Side-chain swaps in a minibinder against a PUA domain-containing protein

The target was a PUA domain-containing protein from Thermoprotei.

Target sequence: MVQRPSPKTLARLRAIADYQFFPGAGEVLVPDNARVLVSRNTGRVRAVVGDMGILASIRASDYRYILRYPGARLLHASTEPPLLRVFVANEVADEIRRGGNLFARHVLYIDEDLRPWDEVLIVDEDDRLCGVGRLLLSPSEILYFTRGVAVLTRDSEWSGGGVEG

Starting binder sequence: MPKDSSMLKAVRAHFAKMVKDGNSDIPKINLMLNALEYMRDKLKDSKDPEDRANLARTKKLLAEVEAYKAAQ

Computed backbone of the complex, before any changes:
């Protein structure tokens, strides 16, 4: 059920985002007018819903946010590079925008504080948001493991909520 | 409005922090070198005055990071 969060729920949701991303992320990802999707079976919040759709879902097992593209846009707009970012070459960026995964060999630079399983913003050389996904390799591992997937893209500029014609 | 190189700004900030903290994490240094070498190579043949200025700043930072790595 989609509903307005209580003040206590709002504060908790914001605290989770602050811990997961950065101090202040909660007010960005969970704005004052946000709504929540609540599980009928457990009463737990499953997603944060904004004006542009689902901003993020919440994984039941560990209460970590799983970003959708609209949520990623809010975090991107409120932060400076390189925070949360993985940079890709411009010639690869459109593949990411179409929903493709990011391979380690195409990573140009990355926020050094990121860890595997973090939600990350995939940006091109000019810091334009391309997609969002789950990081599979640490910054140091990306150079060491030049094969394989660095980020499993979950949502992207051209495929988020897309209409197949 | 043309944006300053976001990657150069990011690398410079991280390098400054690394030096201040006395950090010698070679994999992170190599990540910085990879980014700087990419930017240098992309800009090296441009005639655009802004690109020439960015190239000069990129080369300078590249040399600084290389020297820091060699001292580790």
């Amino acid at each position: 059920m989609v509903q307005r969060p209580s003040p206590k729920t709002l504060a908790r949701l914001r605290a989770i985002a602050d811990y997961q991303f950065f101090p202040g992320a909660g007010e960005v990802l969970v704005p004052d007018n946000a709504r929540v999707l609540v599980s009928r079976n457990t009463g737990r919040v499953r997603a944060v819903v904004g004006d542009m759709g689902i901003l993020a879902s919440i994984r039941a097992s560990d209460y970590r946010y799983i970003l959708r593209y609209p949520g990623a846009r809010l975090l991107h707009a409120s932060t400076e590079p390189p925070l949360l970012r993985v940079f890709v070459a411009n010639e690869v960026a459109d593949e990411i925008r179409r929903g493709g995964n990011l391979f380690a060999r195409h990573v140009l630079y990355i926020d050094e504080d990121l860890r595997p399983w973090d939600e990350v913003l995939i940006v091109d050389e000019d810091d334009r948001l391309c997609g969002v996904g789950r990081l599979l390799l640490s910054p140091s591992e990306i150079l060491y493991f030049t094969r394989g997937v660095a980020v499993l893209t979950r949502d992207s500029e051209w495929s988020g909520g897309g209409v197949e014609g | 409005m043309p944006k300053d190189s976001s990657m150069l700004k990011a690398v410079r900030a991280h390098f400054a922090k690394m030096v201040k903290d006395g950090n010698s994490d070679i994999p992170k240094i190599n990540l910085m070198l990879n980014a700087l070498e990419y930017m240098r190579d992309k800009l090296k043949d441009s005639k655009d005055p802004e690109d020439r200025a960015n190239l000069a700043r990129t080369k300078k930072l590249l040399a600084e990071v290389e020297a820091y790595k060699a001292a580790q």

Every structure and binding effect described here was predicted by computation, not measured.

1. Tyr38Glu replaced a tyrosine in the binder's second helix that lay against target Leu108 and Glu125 and hydrogen-bonded to the latter. The variant ranked far worse than the starting design, which remained the incumbent. It could not be placed reliably on the target. Glutamate probably both gave up the ring's packing and brought a negative charge close to Glu125.

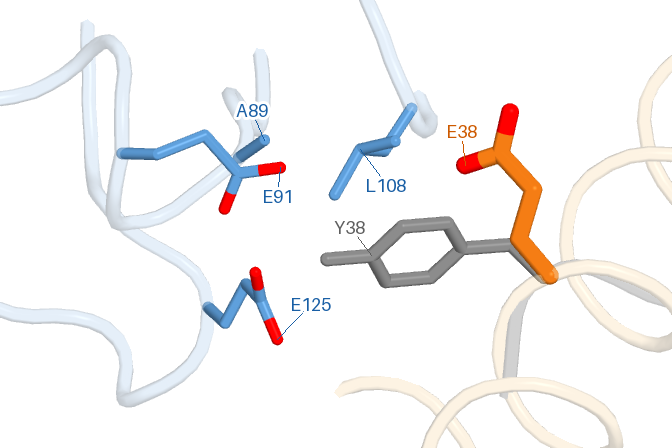
Tyr38Glu overlaid on the starting pose near target Leu108 and Glu125, with the old side chain gray, the new one orange and target residues blue. The close-ups each come from a single predicted structure, whose polar contacts are dashed; some don't hold up in repeat predictions, and the text doesn't count them.

2. Val11Leu lengthened a side chain in the binder's first helix that rested on target Tyr109. Computed binding went down. Leucine still met Tyr109, and binder Tyr38 gained a hydrogen bond to target Glu91, so no lost contact explained the decline. The space beside the target's ring may suit the shorter valine better.

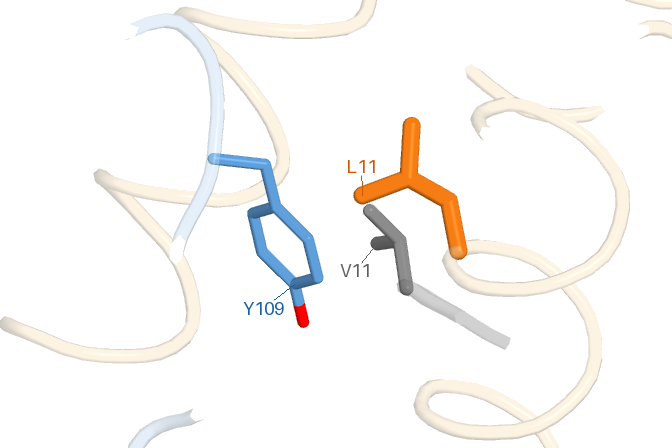
Val11Leu beside target Tyr109.

3. Lys42Arg exchanged one positive residue for another in the second helix, where the lysine formed a salt bridge with target Glu125. The result was a poorer predicted binder. Arginine bridged to both Glu91 and Glu125 of the target and also lay against Glu125. These apparently favorable contacts did not account for the outcome.

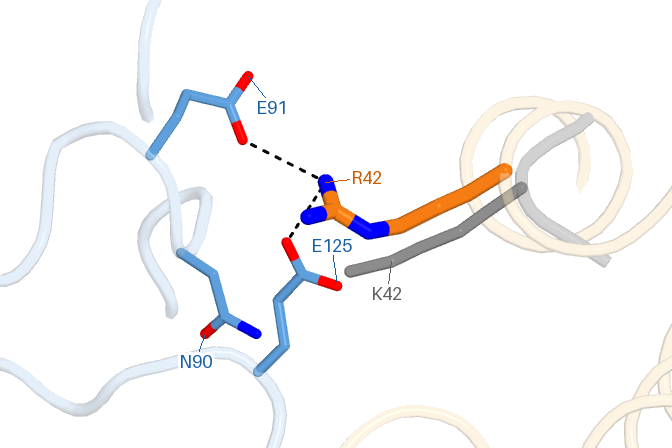
Lys42Arg with target Asn90, Glu91 and Glu125.

4. Asn34His altered a second-helix residue that touched target Leu143. The variant ranked about level with the incumbent and was not kept. Histidine reached target Leu108 as well as Leu143 and hydrogen-bonded to the backbone of target Val107, while binder Tyr38 gained a hydrogen bond to target Glu91. Polar groups give up water to form such bonds, which may have cancelled the benefit.

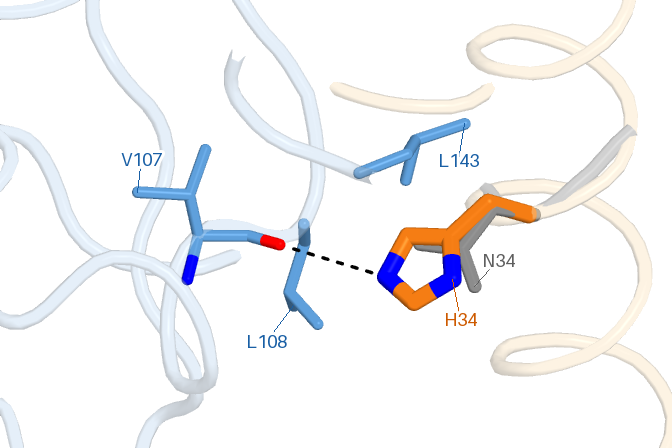
Asn34His with target Val107, Leu108 and Leu143.

5. Tyr38Ser put a small polar residue in place of the ring that contacted target Leu108 and Glu125. The swap was predicted to impair binding, and no dependable bound arrangement emerged. Serine has a hydroxyl, as tyrosine does, but presumably held it too near the backbone to reach Glu125 and offered little surface to Leu108.

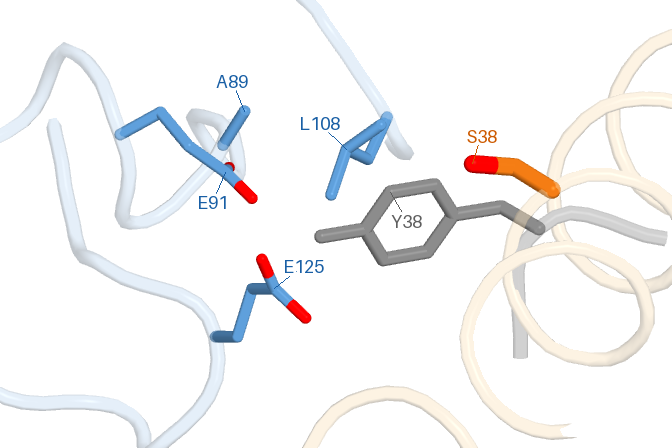
Tyr38Ser near target Ala89, Glu91, Leu108 and Glu125.

6. Met7Leu changed a first-helix residue nestled against target Phe87, Leu108 and Glu125. Computed binding was essentially unchanged, and methionine stayed. Leucine kept Phe87 and Leu108 and touched target Tyr109 in place of Glu125, suggesting that this largely nonpolar patch accepted either hydrophobic shape.

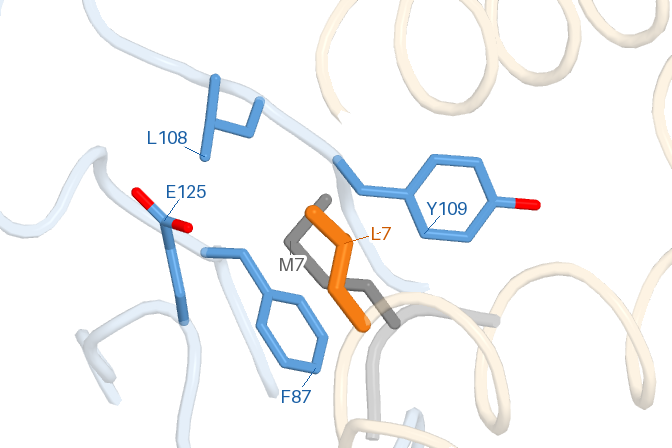
Met7Leu among target Phe87, Leu108, Tyr109 and Glu125.

7. Val11Tyr introduced an aromatic ring where the binder's valine met target Tyr109. This variant was far inferior by the score, and its position on the target was uncertain. Taken with the leucine result, it suggested a size limit at position 11: the larger the replacement, the greater the predicted cost.

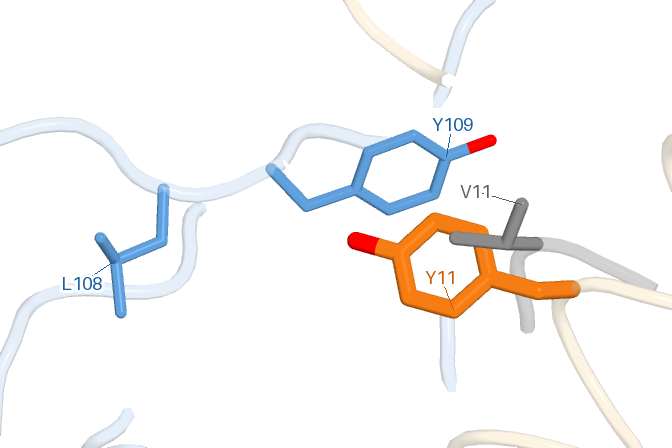
Val11Tyr overlaid on the starting pose beside target Leu108 and Tyr109.

8. Lys42Leu substituted a nonpolar side chain for the lysine paired with target Glu125. Computed binding fell steeply, and the modelling produced no trustworthy complex. Loss of the salt bridge was a plausible cause, although the arginine variant had shown that positive charge alone did not reproduce what lysine offered.

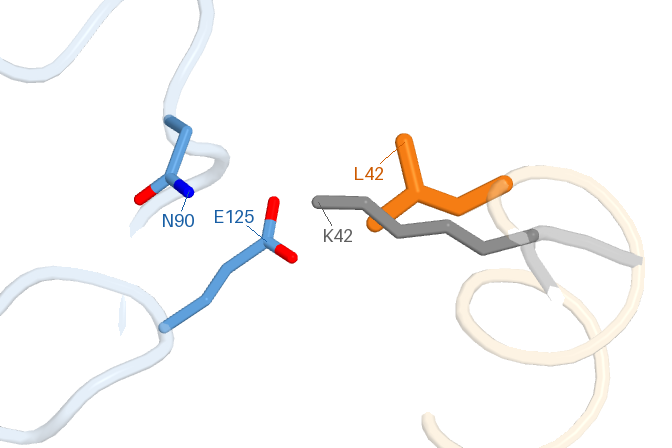
Lys42Leu near target Asn90 and Glu125.

9. Ser6Pro changed a residue near the start of the first helix, where serine touched target Asp127. The variant ranked far better and became the incumbent. Proline lay against both Asp126 and Asp127 in that target loop. Its ring restricts the backbone and is often well accommodated in a helix's first turn, so it may have steadied the helix end while adding contact surface.

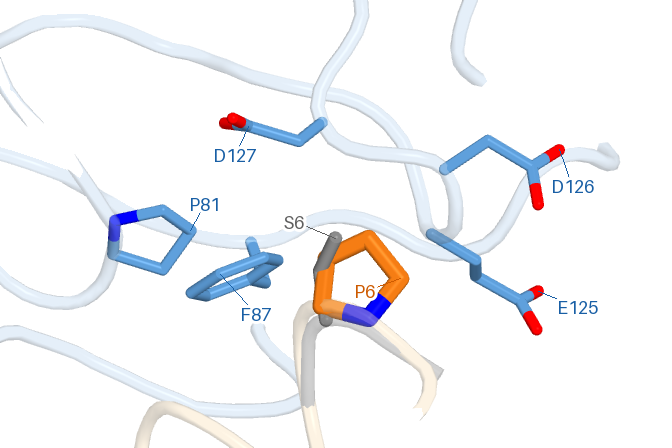
Ser6Pro with target Phe87, Asp126 and Asp127.

10. Tyr38Ile, made in the binder now carrying Pro6, put a branched hydrocarbon where tyrosine had met target Leu108 and hydrogen-bonded to Glu125. It was a much poorer predicted binder. Isoleucine retained Leu108 but lost Glu125, and a new salt bridge from binder Lys42 to target Glu91 did not compensate. Nonpolar contact apparently could not replace tyrosine's reach and polar tip.

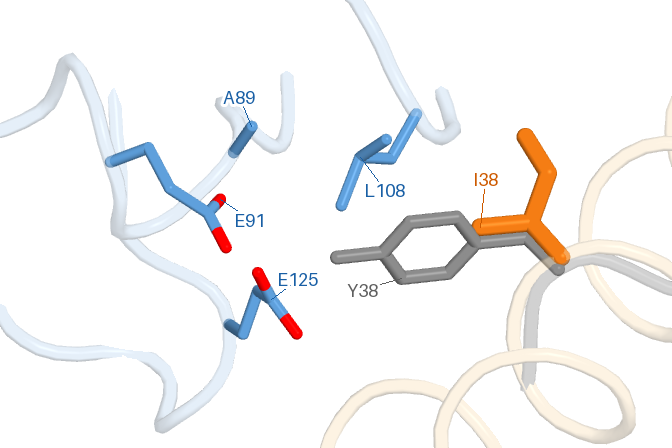
Tyr38Ile with target Glu91, Leu108 and Glu125.

11. His14Tyr replaced a first-helix histidine that, in the incumbent, touched target Pro82, Tyr109, Asp111 and Glu112 and hydrogen-bonded to Tyr109. The swap was predicted to improve binding and was carried forward. Tyrosine traded Tyr109 for target Asp113, kept the other neighbors and hydrogen-bonded to Asp111. Elsewhere, binder Lys17 gained a salt bridge to Asp113, binder Pro6 and Leu31 reached target Phe87 and Pro139 respectively, and binder Ala10 left target Pro81. The benefit may have come from this wider adjustment as much as from the new ring.

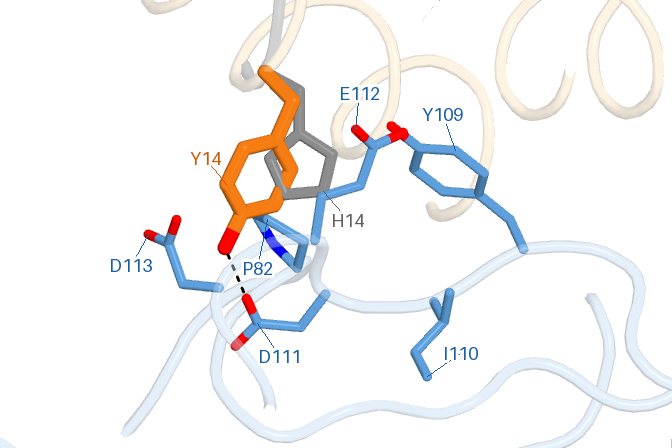
His14Tyr among target Pro82, Tyr109, Asp111, Glu112 and Asp113.

12. Tyr14Gly removed that side chain, which had touched target Pro82, Asp111, Glu112 and Asp113. The variant was superior by the score and took over as incumbent. Glycine only grazed target Tyr109. Binder Ala10 regained target Pro81, the new contacts of binder Pro6 and Leu31 disappeared, and the Lys17 salt bridge persisted. The contacts did not explain the gain, especially as glycine usually destabilizes helices; perhaps the vacated space let the helix settle more comfortably.

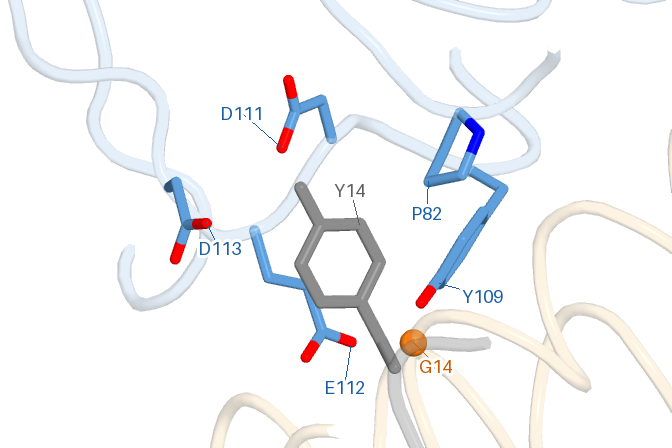
Tyr14Gly among target Pro82, Tyr109, Asp111, Glu112 and Asp113.

13. Tyr38Ser was tried again, now in the binder with Pro6 and Gly14, where the tyrosine still engaged target Leu108 and Glu125. It ranked worse. Serine made no consistent contact with the target, and binder Pro27 lost touch with target Tyr144. The need for a long side chain here seemed to have survived the changes in the first helix.

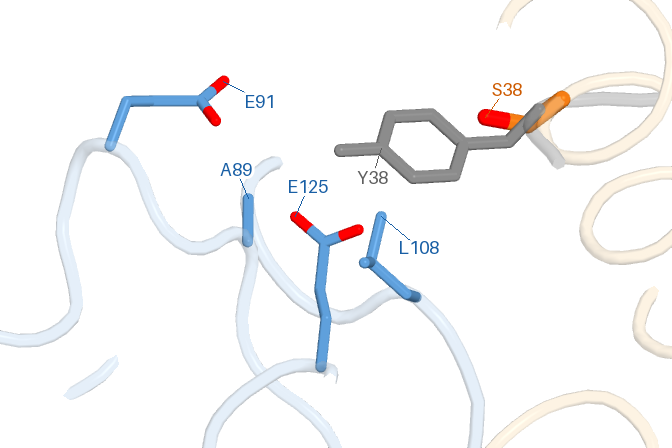
Tyr38Ser in the Pro6 and Gly14 binder, near target Leu108 and Glu125.

14. Met32His placed a polar ring in the second helix, where methionine leaned on target Tyr109 and Glu112. Predicted binding hardly moved, and the incumbent stood. Histidine hydrogen-bonded to both residues and stayed against Tyr109. Binder Met18 reached Glu112 and binder Leu31 reached target Ile110 and Pro139, while binder Pro6 lost target Asp127. As at position 34, extra hydrogen bonds brought no evident advantage.

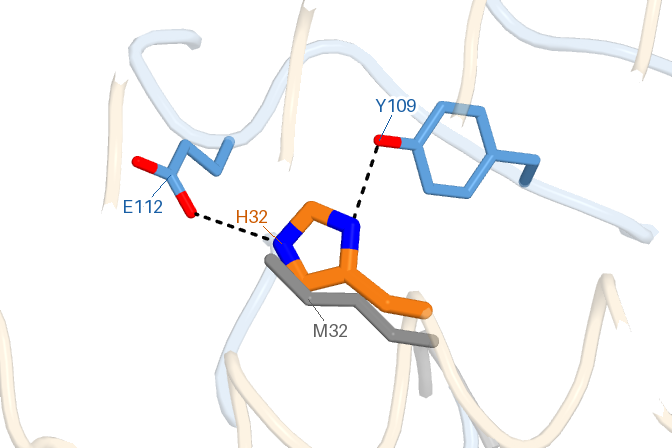
Met32His with target Tyr109 and Glu112.

15. Lys28Leu removed the charge from a second-helix residue that lay along target Glu112 and hydrogen-bonded to its backbone. The variant was comparable by the score and was not adopted. Leucine touched Glu112 without the hydrogen bond; binder Lys17 gained a salt bridge to that glutamate, and binder Met32 lost contact with it. These gains and losses may have offset each other.

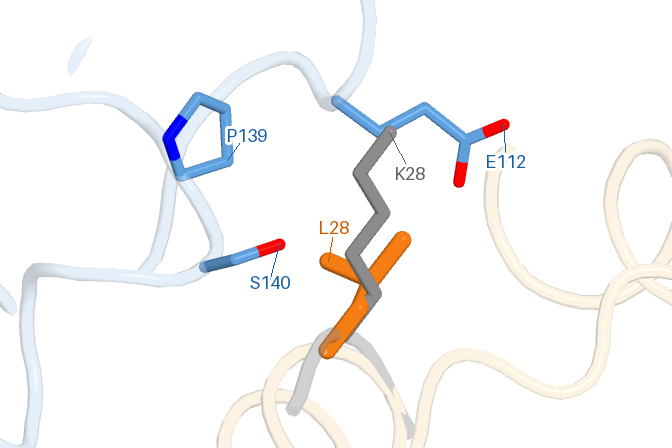
Lys28Leu near target Glu112, Pro139 and Ser140.

16. Ala10Ile enlarged a first-helix residue surrounded by target Pro81, Pro82, Phe87 and Tyr109. Computed binding went down sharply. Isoleucine had the same neighbors, but binder Pro6 lost target Asp127, binder Met7 lost target Leu108, and binder Lys9 lost its salt bridge to target Glu80. New second-helix contacts with target Ala89, Ile110 and the Leu108 backbone did not make up for this. The added bulk probably levered the first helix out of position.

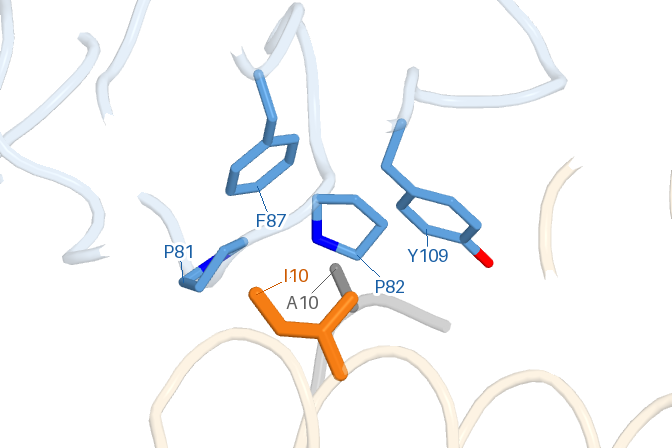
Ala10Ile among target Pro81, Pro82, Phe87 and Tyr109.

17. Ala10Arg put a long, charged side chain where alanine sat among the same target prolines and aromatic rings. The variant ranked far worse, with no reliable placement on the target. This again fitted a site with little room beyond a methyl group, and burying a charge there would likely have added to the cost.

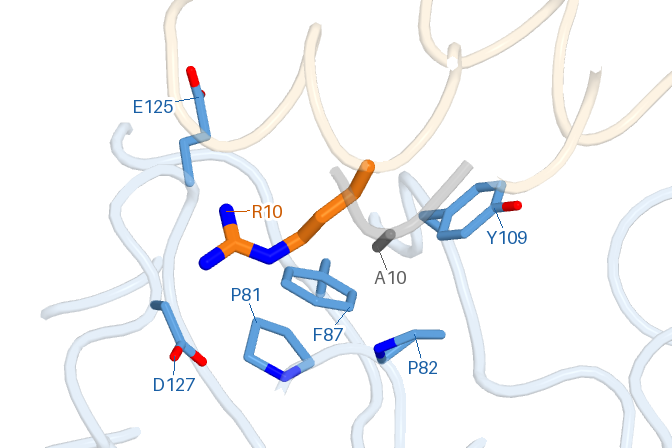
Ala10Arg near target Pro81, Pro82, Phe87 and Tyr109.

18. Pro27Arg replaced a proline early in the second helix that touched target Ser140 and Tyr144. It was neither a better nor a poorer predicted binder, so proline remained. Arginine met the same residues, and binder Leu31 gained contact with target Pro139. Tolerance of such different side chains suggested a loosely constrained edge of the interface.

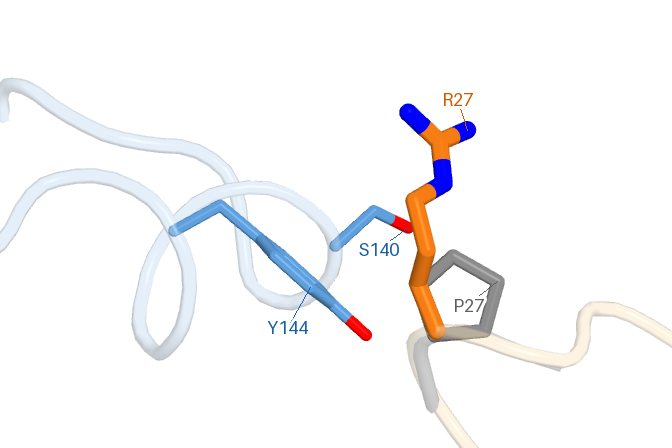
Pro27Arg beside target Ser140 and Tyr144.

19. Met32Ala shortened the binder methionine that rested on target Tyr109 and Glu112. The ranking stayed about the same, and the incumbent was retained. Alanine only brushed Tyr109, while binder Leu31 picked up target Ile110. With histidine also tolerated, position 32 appeared to contribute little despite lying at the interface.

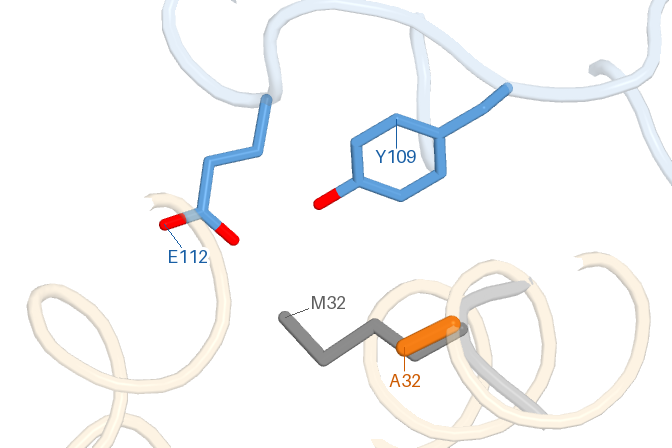
Met32Ala with target Tyr109 and Glu112.

The best design overall was variant 12, which differed from the start by Ser6Pro + His14Gly. It ranked far better than the starting design, and its interface was predicted with confidence.

Final binder sequence: MPKDSPMLKAVRAGFAKMVKDGNSDIPKINLMLNALEYMRDKLKDSKDPEDRANLARTKKLLAEVEAYKAAQ

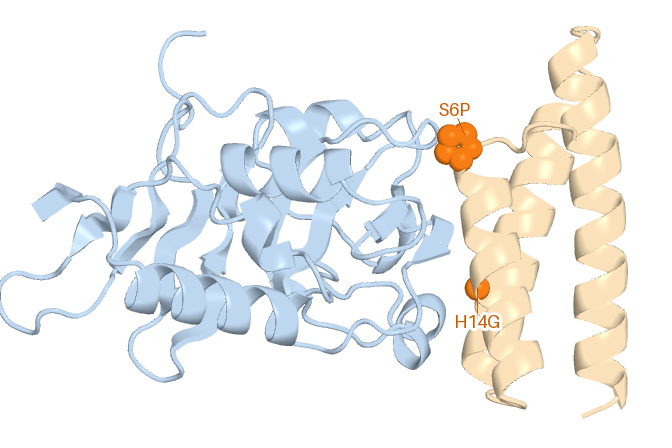
The final complex, with the target pale blue, the binder pale orange and the changed positions, Pro6 and Gly14, as orange spheres.

The predictions favored a binder whose first two helices covered the target's strand residues Phe87, Leu108 and Tyr109, with lysines meeting the acidic loops around them. In the binder's first helix, they favored proline at position 6, a medium-sized hydrophobic residue at 7, alanine at 10 and compact valine at 11. Glycine ranked best at 14, though tyrosine also surpassed histidine, so no simple size rule applied there. In the second helix, they favored Tyr38 against target Leu108 and Glu125, with Lys42 paired to that same glutamate.

Binder positions 27, 28, 32 and 34 tolerated the swaps tried, while other contacting residues, including Lys9, Lys17, Leu31 and Ala35, were never varied. The changes to avoid were added bulk at 10 or 11 and replacement of Tyr38 or Lys42, even by arginine in the latter case. Extra contacts alone were a poor guide to predicted binding.